The target is a ferritin-like domain-containing protein from Cyanophyceae: MLENLKIALTEAIEDEYKARATYRLILNKFGAIRPFVNIVESEERHIQALMPLFSKYGIALPEDNWVQRVEVPASVQEACQAGVQAEIKNAQMYQRLLDLTQGYPDVQRVFLNLQSASQNNHLPAFQRGAERRLSSPFPVILGGGTQSDRRGGGHGQGRGCGHKRGR

The starting design is a 74-residue minibinder: QPSSLSPEERRRQLKEAYERERRRYEEYLAAVSSSSAAAAADDDDDDDDRLSPASVLRFDLRQLRWLKSILRRQ

Modelled complex:
């Protein structure tokens, strides 16, 4: 029973550590953009919510080494898609961890709150972020003879020298 | 041993991230200072990815503190 609690708390905080490191590096690469700037703050709060449970049950807090282990997607749109997948897996993880923590209602309440944040707040935010960058069809304006994205300024297809079609 | 970067390569990568964040902060602060009208988008258009200037500055300071903390431990 206590061994299952150690496993569950460790898996939970490692997943939150990974998310926080990934989003911090995304924000470093692309700037302070939504939804990442809001969700990284939420991941920080999730980590802070988990930490007292380690102290309460005498479980050593793992060190966060994820900054060296995560990869940053090549574009904001890809980062949003990866966020969707990560939040789906995070909610599935918490469902499994709830099964491991029978008899620890204080731990389960924290897991339920974090699962709810993943399913009801983070996932839709990443889905909107991904769709917002795909749902910018210009009307076909034949003035220039070409429509394909222009620069990706606010429409997700930026075009500095690095601008390529969703490419 | 993990297949991550060597300690020296990791430190170099993180220092570059810190300098990028610092440069971005300084550029944004200069842009906000030279613009007397922070045109806040109307409330009925909230699809903009931009944040308020105060939110951006607070975020950049948190990133700098985080990266500085990592670099000091190494």
């Amino acid at each position: 029973m206590l061994e299952n609690l150690k496993i569950a708390l460790t898996e939970a905080i490692e997943d939150e550590y990974k998310a926080r490191a990934t989003y911090r590096l995304i924000l470093n690469k692309f700037g302070a953009i939504r939804p990442f700037v809001n969700i990284v703050e939420s991941e920080e709060r999730h980590i802070q919510a988990l930490m007292p449970l380690f102290s309460k049950y005498g479980i050593a807090l793992p060190e966060d080494n994820w900054v060296q282990r995560v990869e940053v997607p090549a574009s904001v749109q890809e980062a949003c898609q990866a966020g969707v997948q990560a939040e789906i897996k995070n909610a599935q993880m918490y469902q499994r961890l709830l099964d491991l923590t029978q008899g620890y209602p204080d731990v389960q309440r924290v897991f339920l709150n974090l699962q709810s944040a993943s399913q009801n707040n983070h996932l839709p935010a990443f889905q909107r972020g991904a769709e917002r960058r795909l749902s910018s069809p210009f009307p076909v304006i034949l003035g220039g003879g070409t429509q394909s994205d222009r620069r990706g300024g606010g429409h997700g297809q930026g075009r500095g020298c690095g601008h390529k079609r969703g490419r | 041993q993990p297949s991550s970067l060597s300690p020296e390569e990791r430190r170099r990568q993180l220092k570059e991230a810190y300098e990028r964040e610092r440069r971005r902060y300084e550029e944004y602060l200069a842009a906000v200072s030279s613009s007397s009208a922070a045109a806040a988008a109307d409330d009925d258009d909230d699809d903009d990815d931009r944040l308020s200037p105060a939110s951006v500055l607070r975020f950049d300071l948190r990133q700098l503190r985080w990266l500085k903390s990592i670099l000091r431990r190494q």

The site is a largely helical target surface that mixes charged residues (Arg20, Arg24, Glu41, Arg132), polar ones (Asn28, Gln68) and hydrophobic ones (Leu25, Leu27, Val37, Val67), with a loop at Gly31 to Arg34. All structures and changes in binding described here are computed, not measured. Mutations are always in the binder, and each step is compared with the baseline, the best design so far.

Step 1. Should we expect Glu21His + Asp48Val + Arg62Met to boost binding? The starting design has no reliable placement on the target, so the old residues have no assignable contacts.

Result: No, expect about the same. Removing charges from helix 1, a loop and helix 3 leaves the placement uncertain, and the baseline stays.

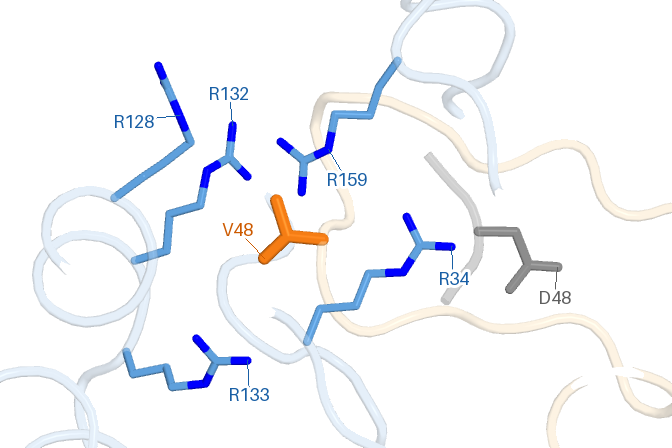
Asp48Val with target Arg34, Arg132 and Arg133, showing the old side chain in gray, the new in orange and target residues in blue. Dashes in these pictures mark polar contacts in a single prediction; the discussion ignores those that don't recur across predictions.

Step 2. Is Arg10Lys + Leu14Ala + Phe59Ile + Gln63Arg predicted to bind more strongly? These positions in helices 1 and 3 also lack defined partners.

Result: No, it is predicted to bind more weakly. Neither design docks convincingly, so contacts cannot explain the decline.

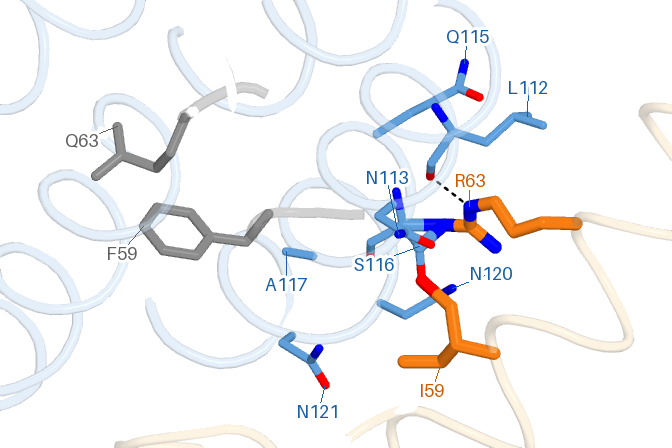
Gln63Arg and Phe59Ile with target Leu112, Gln115, Ser116 and Asn120.

Step 3. Would Gln1Ser + Asp49Glu + Trp66Phe + Leu67Phe make binding weaker or stronger? The first two positions lie in loops and the others in helix 3, all without known contacts.

Result: Far stronger, by prediction, and this becomes the baseline. The binder now has a defined placement. Its Phe66 rests against target Arg20, Ala21, Arg24 and Val67, and its Phe67 against target Arg24, Leu25 and Asn28. Binder Glu49 only grazes target Arg34, and Ser1 makes no lasting contact. The phenyl rings plausibly suit the hydrophobic side chains and arginine stems here, though no mutation is tested alone.

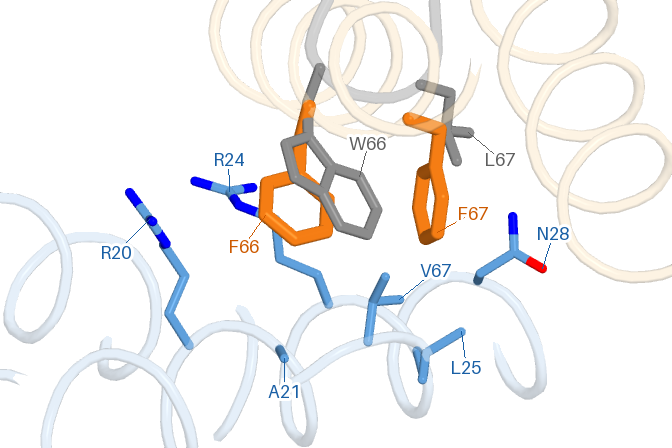
Trp66Phe and Leu67Phe with target Arg20, Arg24, Leu25, Asn28 and Val67.

Step 4. How should Ala17Leu + Arg24Ile + Arg50Met rank against the baseline? In binder helix 1, the Ala17 backbone hydrogen-bonds to target Asn28, and Arg24 to the backbone of target Leu27 and Asn28. Binder Arg50 has no steady partner.

Result: Far below it in predicted binding, with no dependable placement. Isoleucine cannot make arginine's side-chain hydrogen bonds, which may contribute.

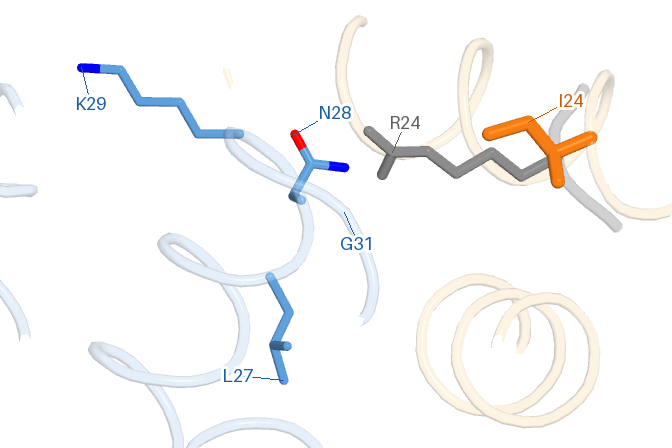
Arg24Ile with target Leu27, Asn28, Lys29 and Gly31.

Step 5. Does Leu14His + Arg50Tyr + Gln63Glu bind more tightly in the model? Binder Leu14 touches target Val67, Arg50 is unengaged, and Gln63 hydrogen-bonds to both the backbone and side chain of target Arg24.

Result: No, modelled binding is far weaker and the placement is lost. Glutamate might attract arginine, but it cannot donate a hydrogen bond to a backbone carbonyl. Polar histidine may also suit the valine poorly.

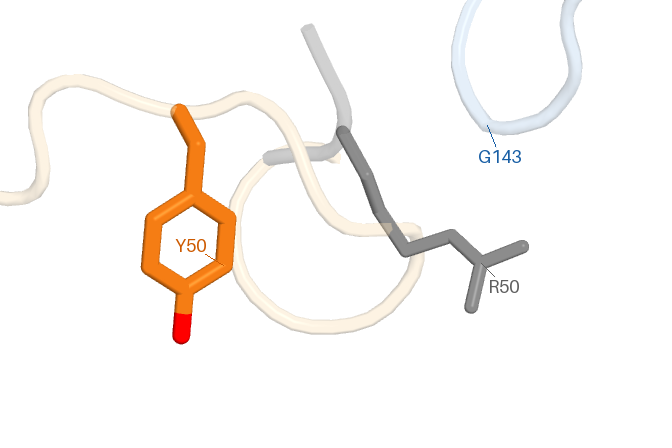
Arg50Tyr with target Gly143.

Step 6. If we introduce Arg62His + Gln63Thr + Phe66Leu, should the binder improve? Its Arg62 forms a salt bridge with target Glu41, while Gln63 and Phe66 both meet target Arg24.

Result: No, expect a steep decline and uncertain docking. Threonine may be too short for glutamine's bonds, and leucine lacks the flat ring.

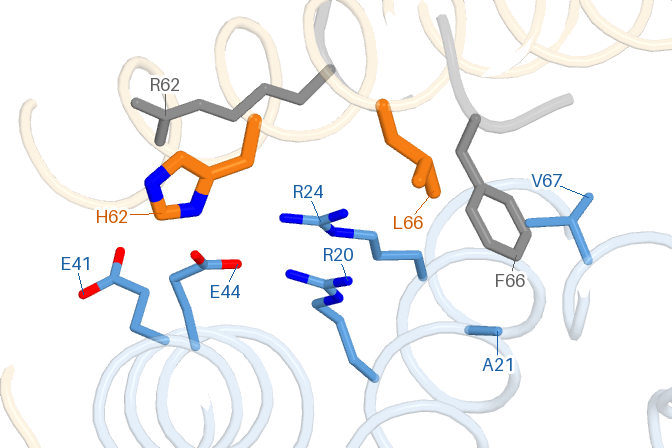
Phe66Leu and Arg62His with target Arg20, Arg24, Glu41 and Val67.

Step 7. Should we expect Asp44Leu + Asp45Ser + Phe66Ile + Ile70Phe to boost binding? The loop aspartates have no regular partners, while binder Phe66 and Ile70 share target Val67.

Result: No, expect a large decline, with no settled placement. A branched residue at 66 and a bulkier one at 70 may spoil the fit of helix 3.

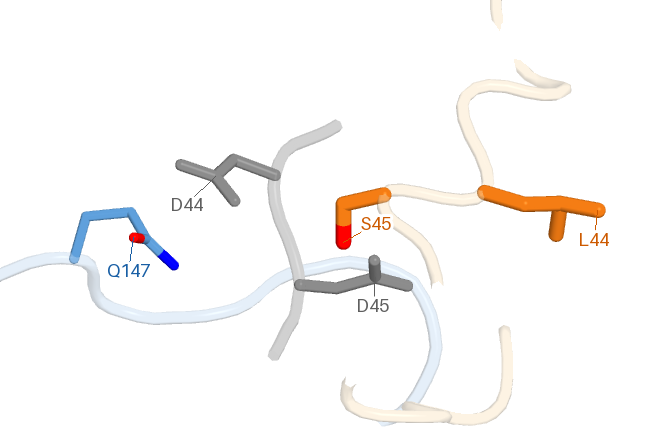
Asp44Leu and Asp45Ser with target Gln147.

Step 8. Is Arg10Phe + Arg62Met + Gln63Glu predicted to bind more strongly? Binder Arg10 hydrogen-bonds to the backbone of target Gln68, Arg62 pairs with target Glu41, and Gln63 bonds to target Arg24.

Result: No, predicted binding is much weaker, and docking is unresolved. Several polar contacts are at stake, but Gln63Glu, shared with step 5, is a suspect.

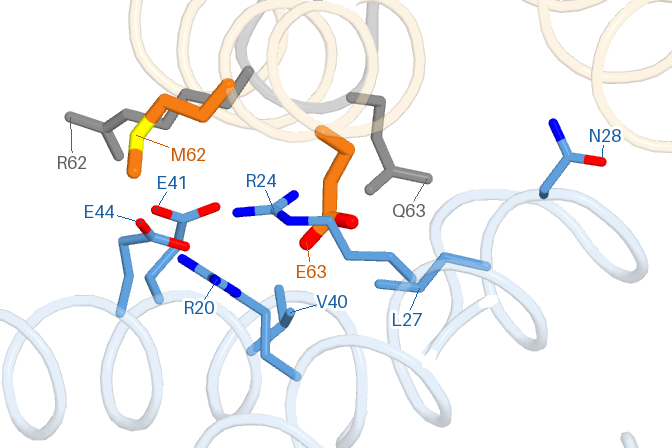
Gln63Glu and Arg62Met with target Arg24, Asn28 and Glu41.

Step 9. Would Asp47Glu + Phe59Tyr + Arg62Gln + Phe67Tyr make binding weaker or stronger? Binder Asp47 is unengaged, Phe59 lies against target Leu27, Ala32 and Val37, Arg62 pairs with target Glu41, and Phe67 covers target Arg24, Leu25 and Asn28.

Result: Much weaker, the prediction says, with no reliable placement. The tyrosines may bury hydroxyl groups that find no partner.

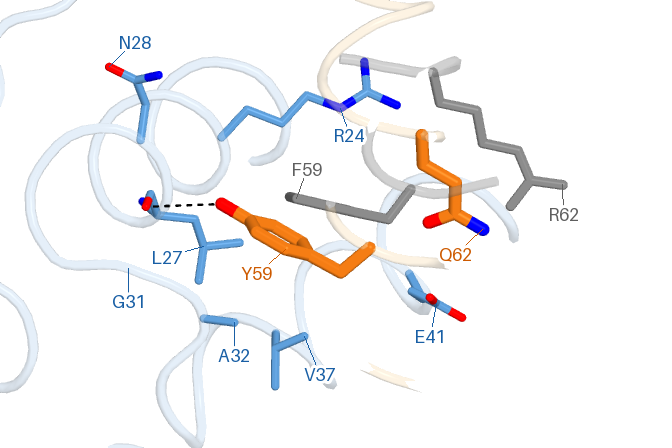
Phe59Tyr and Arg62Gln with target Leu27, Ala32, Val37 and Glu41.

Step 10. How should Pro2Leu + Asp48Gly + Gln74Leu rank against the baseline? Of these loop residues, only Gln74 reaches the target, brushing its Gln68.

Result: Above it in predicted binding, so these mutations carry forward. The binder shifts, and its Leu2 settles against target Leu25 and Gln68, while its Arg10 loses the backbone bond. Gly48 and Leu74 gain no contacts, so the added hydrophobic packing at position 2 is a plausible but unproven cause.

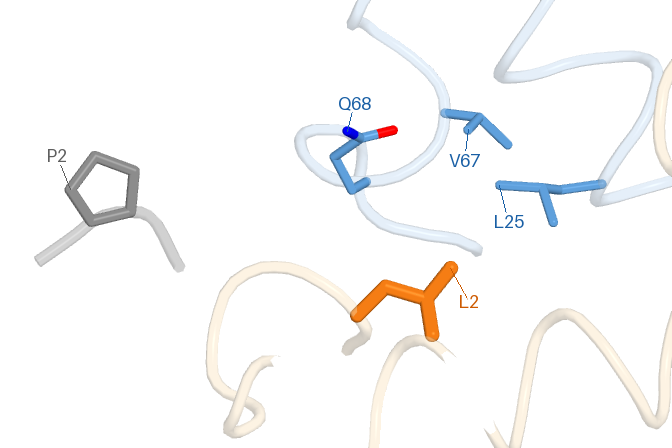
Pro2Leu with target Leu25, Val67 and Gln68.

Step 11. Does Arg20Asn + Asp44Leu + Asp46Tyr + Phe67Glu bind more tightly in the model? Binder Arg20 hydrogen-bonds to target Asn28, Asp44 grazes target Arg159, Asp46 is unengaged, and Phe67 still covers the patch around target Leu25.

Result: No, computed binding is far weaker, without a clear placement. Putting a charge where a ring meets leucine is probably costly, and shortening residue 20 may add to the loss.

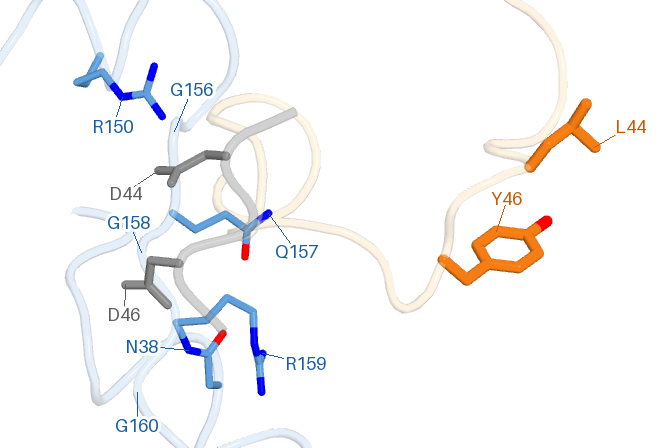
Asp46Tyr and Asp44Leu with target Asn38, Arg150 and Arg159.

Step 12. If we introduce Ser1Lys + Ser3Glu + Arg10Leu + Gln63Glu, should the binder improve? Its Ser1 brushes target Val70 and Glu71, Ser3 touches target Arg69 and bonds to Glu71, Arg10 leans on target Gln68, and Gln63 holds target Arg24.

Result: No, expect a large decline and loss of placement. Every variant carrying Gln63Glu fares badly, consistent with a need for a hydrogen-bond donor, although other mutations always accompany it.

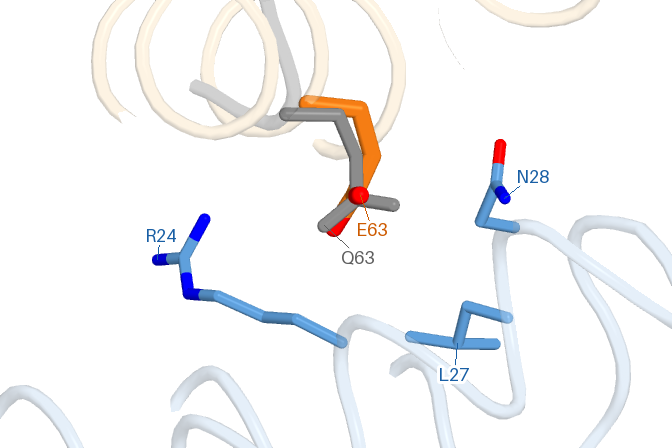
Gln63Glu with target Arg24, Leu27 and Asn28.

Step 13. Should we expect Phe59Ala + Arg62Ala + Gln63Asn to boost binding? These helix 3 residues respectively cover target Leu27, Ala32 and Val37, pair with target Glu41, and bond to target Arg24.

Result: Yes, a boost is predicted, and this becomes the baseline. Binder Asn63 keeps the amide and its hydrogen bonds, and Ala59 still touches target Val37. The salt bridge disappears, so it seems dispensable. As the binder shifts, its Phe66 leaves target Ala21 and its Leu51 gains target Ala32 and Arg34. Smaller side chains may let that binder loop approach.

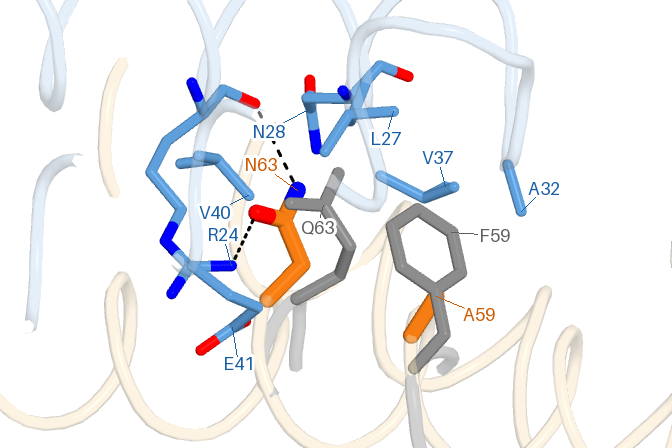
Gln63Asn and Phe59Ala with target Arg24, Leu27, Ala32 and Val37.

Step 14. Is Glu21Asp + Glu49Asp + Ala62Gly + Ile70Ala predicted to bind more strongly? Binder Glu21 hydrogen-bonds to target Asn28, Glu49 forms a salt bridge with target Arg132, Ala62 skims target Arg24 and Glu41, and Ile70 touches target Val67.

Result: No, it appears comparable, and the baseline stays. Both aspartates keep their partners, while Ala70 hardly reaches the valine. New packing elsewhere, including binder Val56 on target Ala32, may compensate.

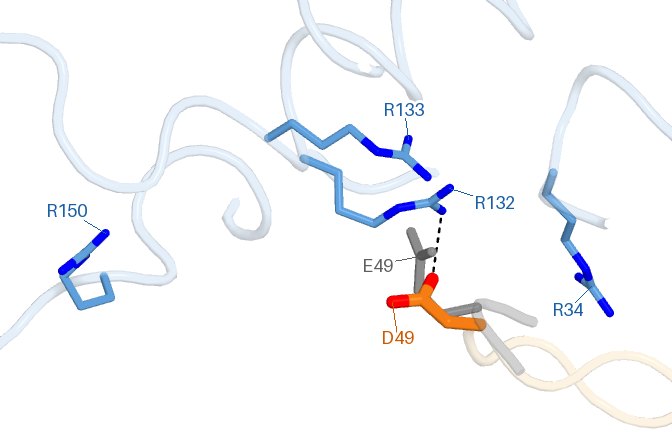
Glu49Asp with target Arg34, Arg132 and Arg133.

Step 15. Would Ala17Met + Glu21Ser + Ser69Arg make binding weaker or stronger? Binder Ala17 and Glu21 both bond to target Asn28, and Ser69 in helix 3 has no steady partner.

Result: Neither; predicted binding is roughly equal, so the baseline stays. Met17 and Ser21 still bond to target Asn28, and Met17 adds contact with target Leu25. However, binder Arg69 sits near the like-charged target Arg20, and binder Leu14 and Arg24 each lose a contact. Gains and losses may cancel.

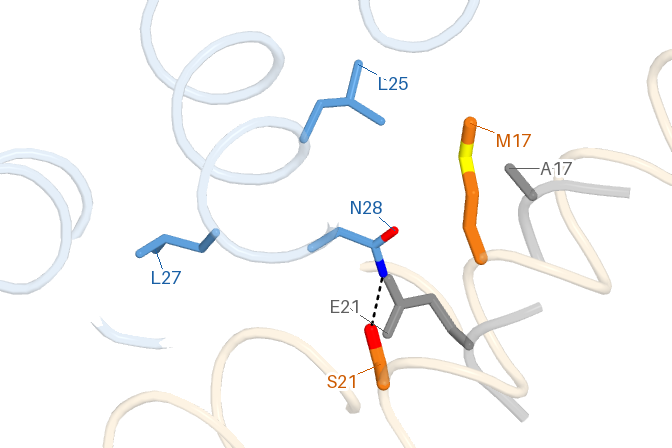
Ala17Met and Glu21Ser with target Leu25, Leu27 and Asn28.

Step 16. How should Asp45Asn + Asn63Trp + Phe66Tyr + Phe67Tyr rank against the baseline? Binder Asp45 is unengaged, while the other three surround target Arg24.

Result: Far below it in predicted binding, with no trustworthy placement. Bulky tryptophan removes the amide, and the added hydroxyls may disturb the neighbouring packing.

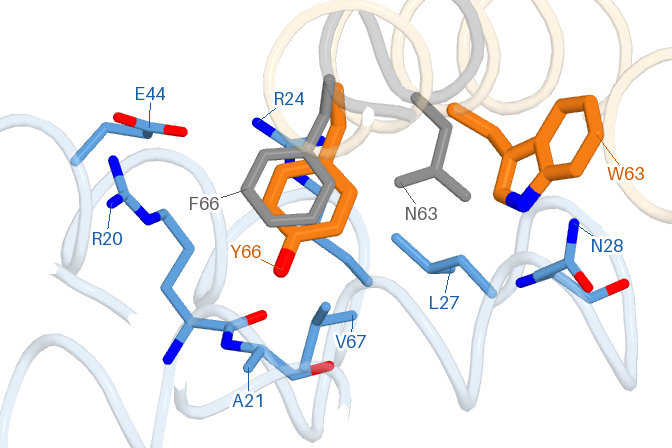
Phe66Tyr and Asn63Trp with target Arg20, Arg24, Asn28 and Val67.

The best design combines steps 3, 10 and 13 and is predicted to bind far better than the start: SLSSLSPEERRRQLKEAYERERRRYEEYLAAVSSSSAAAAADDDDDDGERLSPASVLRADLANLRFFKSILRRL

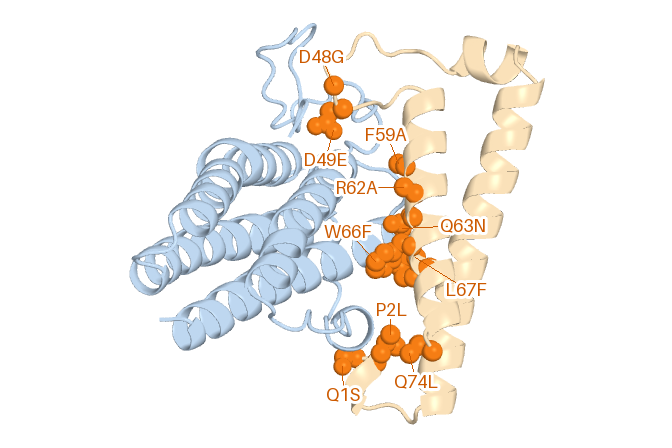
The final complex, with the target in pale blue, the binder in pale orange and side chains that differ from the start as orange spheres.

For this target, the predictions favor a binder whose helix 3 offers phenylalanines at 66 and 67 to the patch around target Arg20, Arg24 and Leu25, and a neutral amide, asparagine or glutamine, at 63 to bond with target Arg24. Helix 1 supplies hydrogen bonds around target Asn28 through the backbone at 17, arginines at 20 and 24, and a polar residue at 21. At the edges, the favored design has binder Leu2 by target Gln68, an acid at 49 by target Arg132, and Leu51 on target Ala32, Arg34 and Val37, with small residues at 59 and 62.

The predictions disfavor variants with glutamate, threonine or tryptophan at 63, with either phenylalanine replaced, or with isoleucine at 24. Because the mutations come in groups, each of these preferences remains an inference.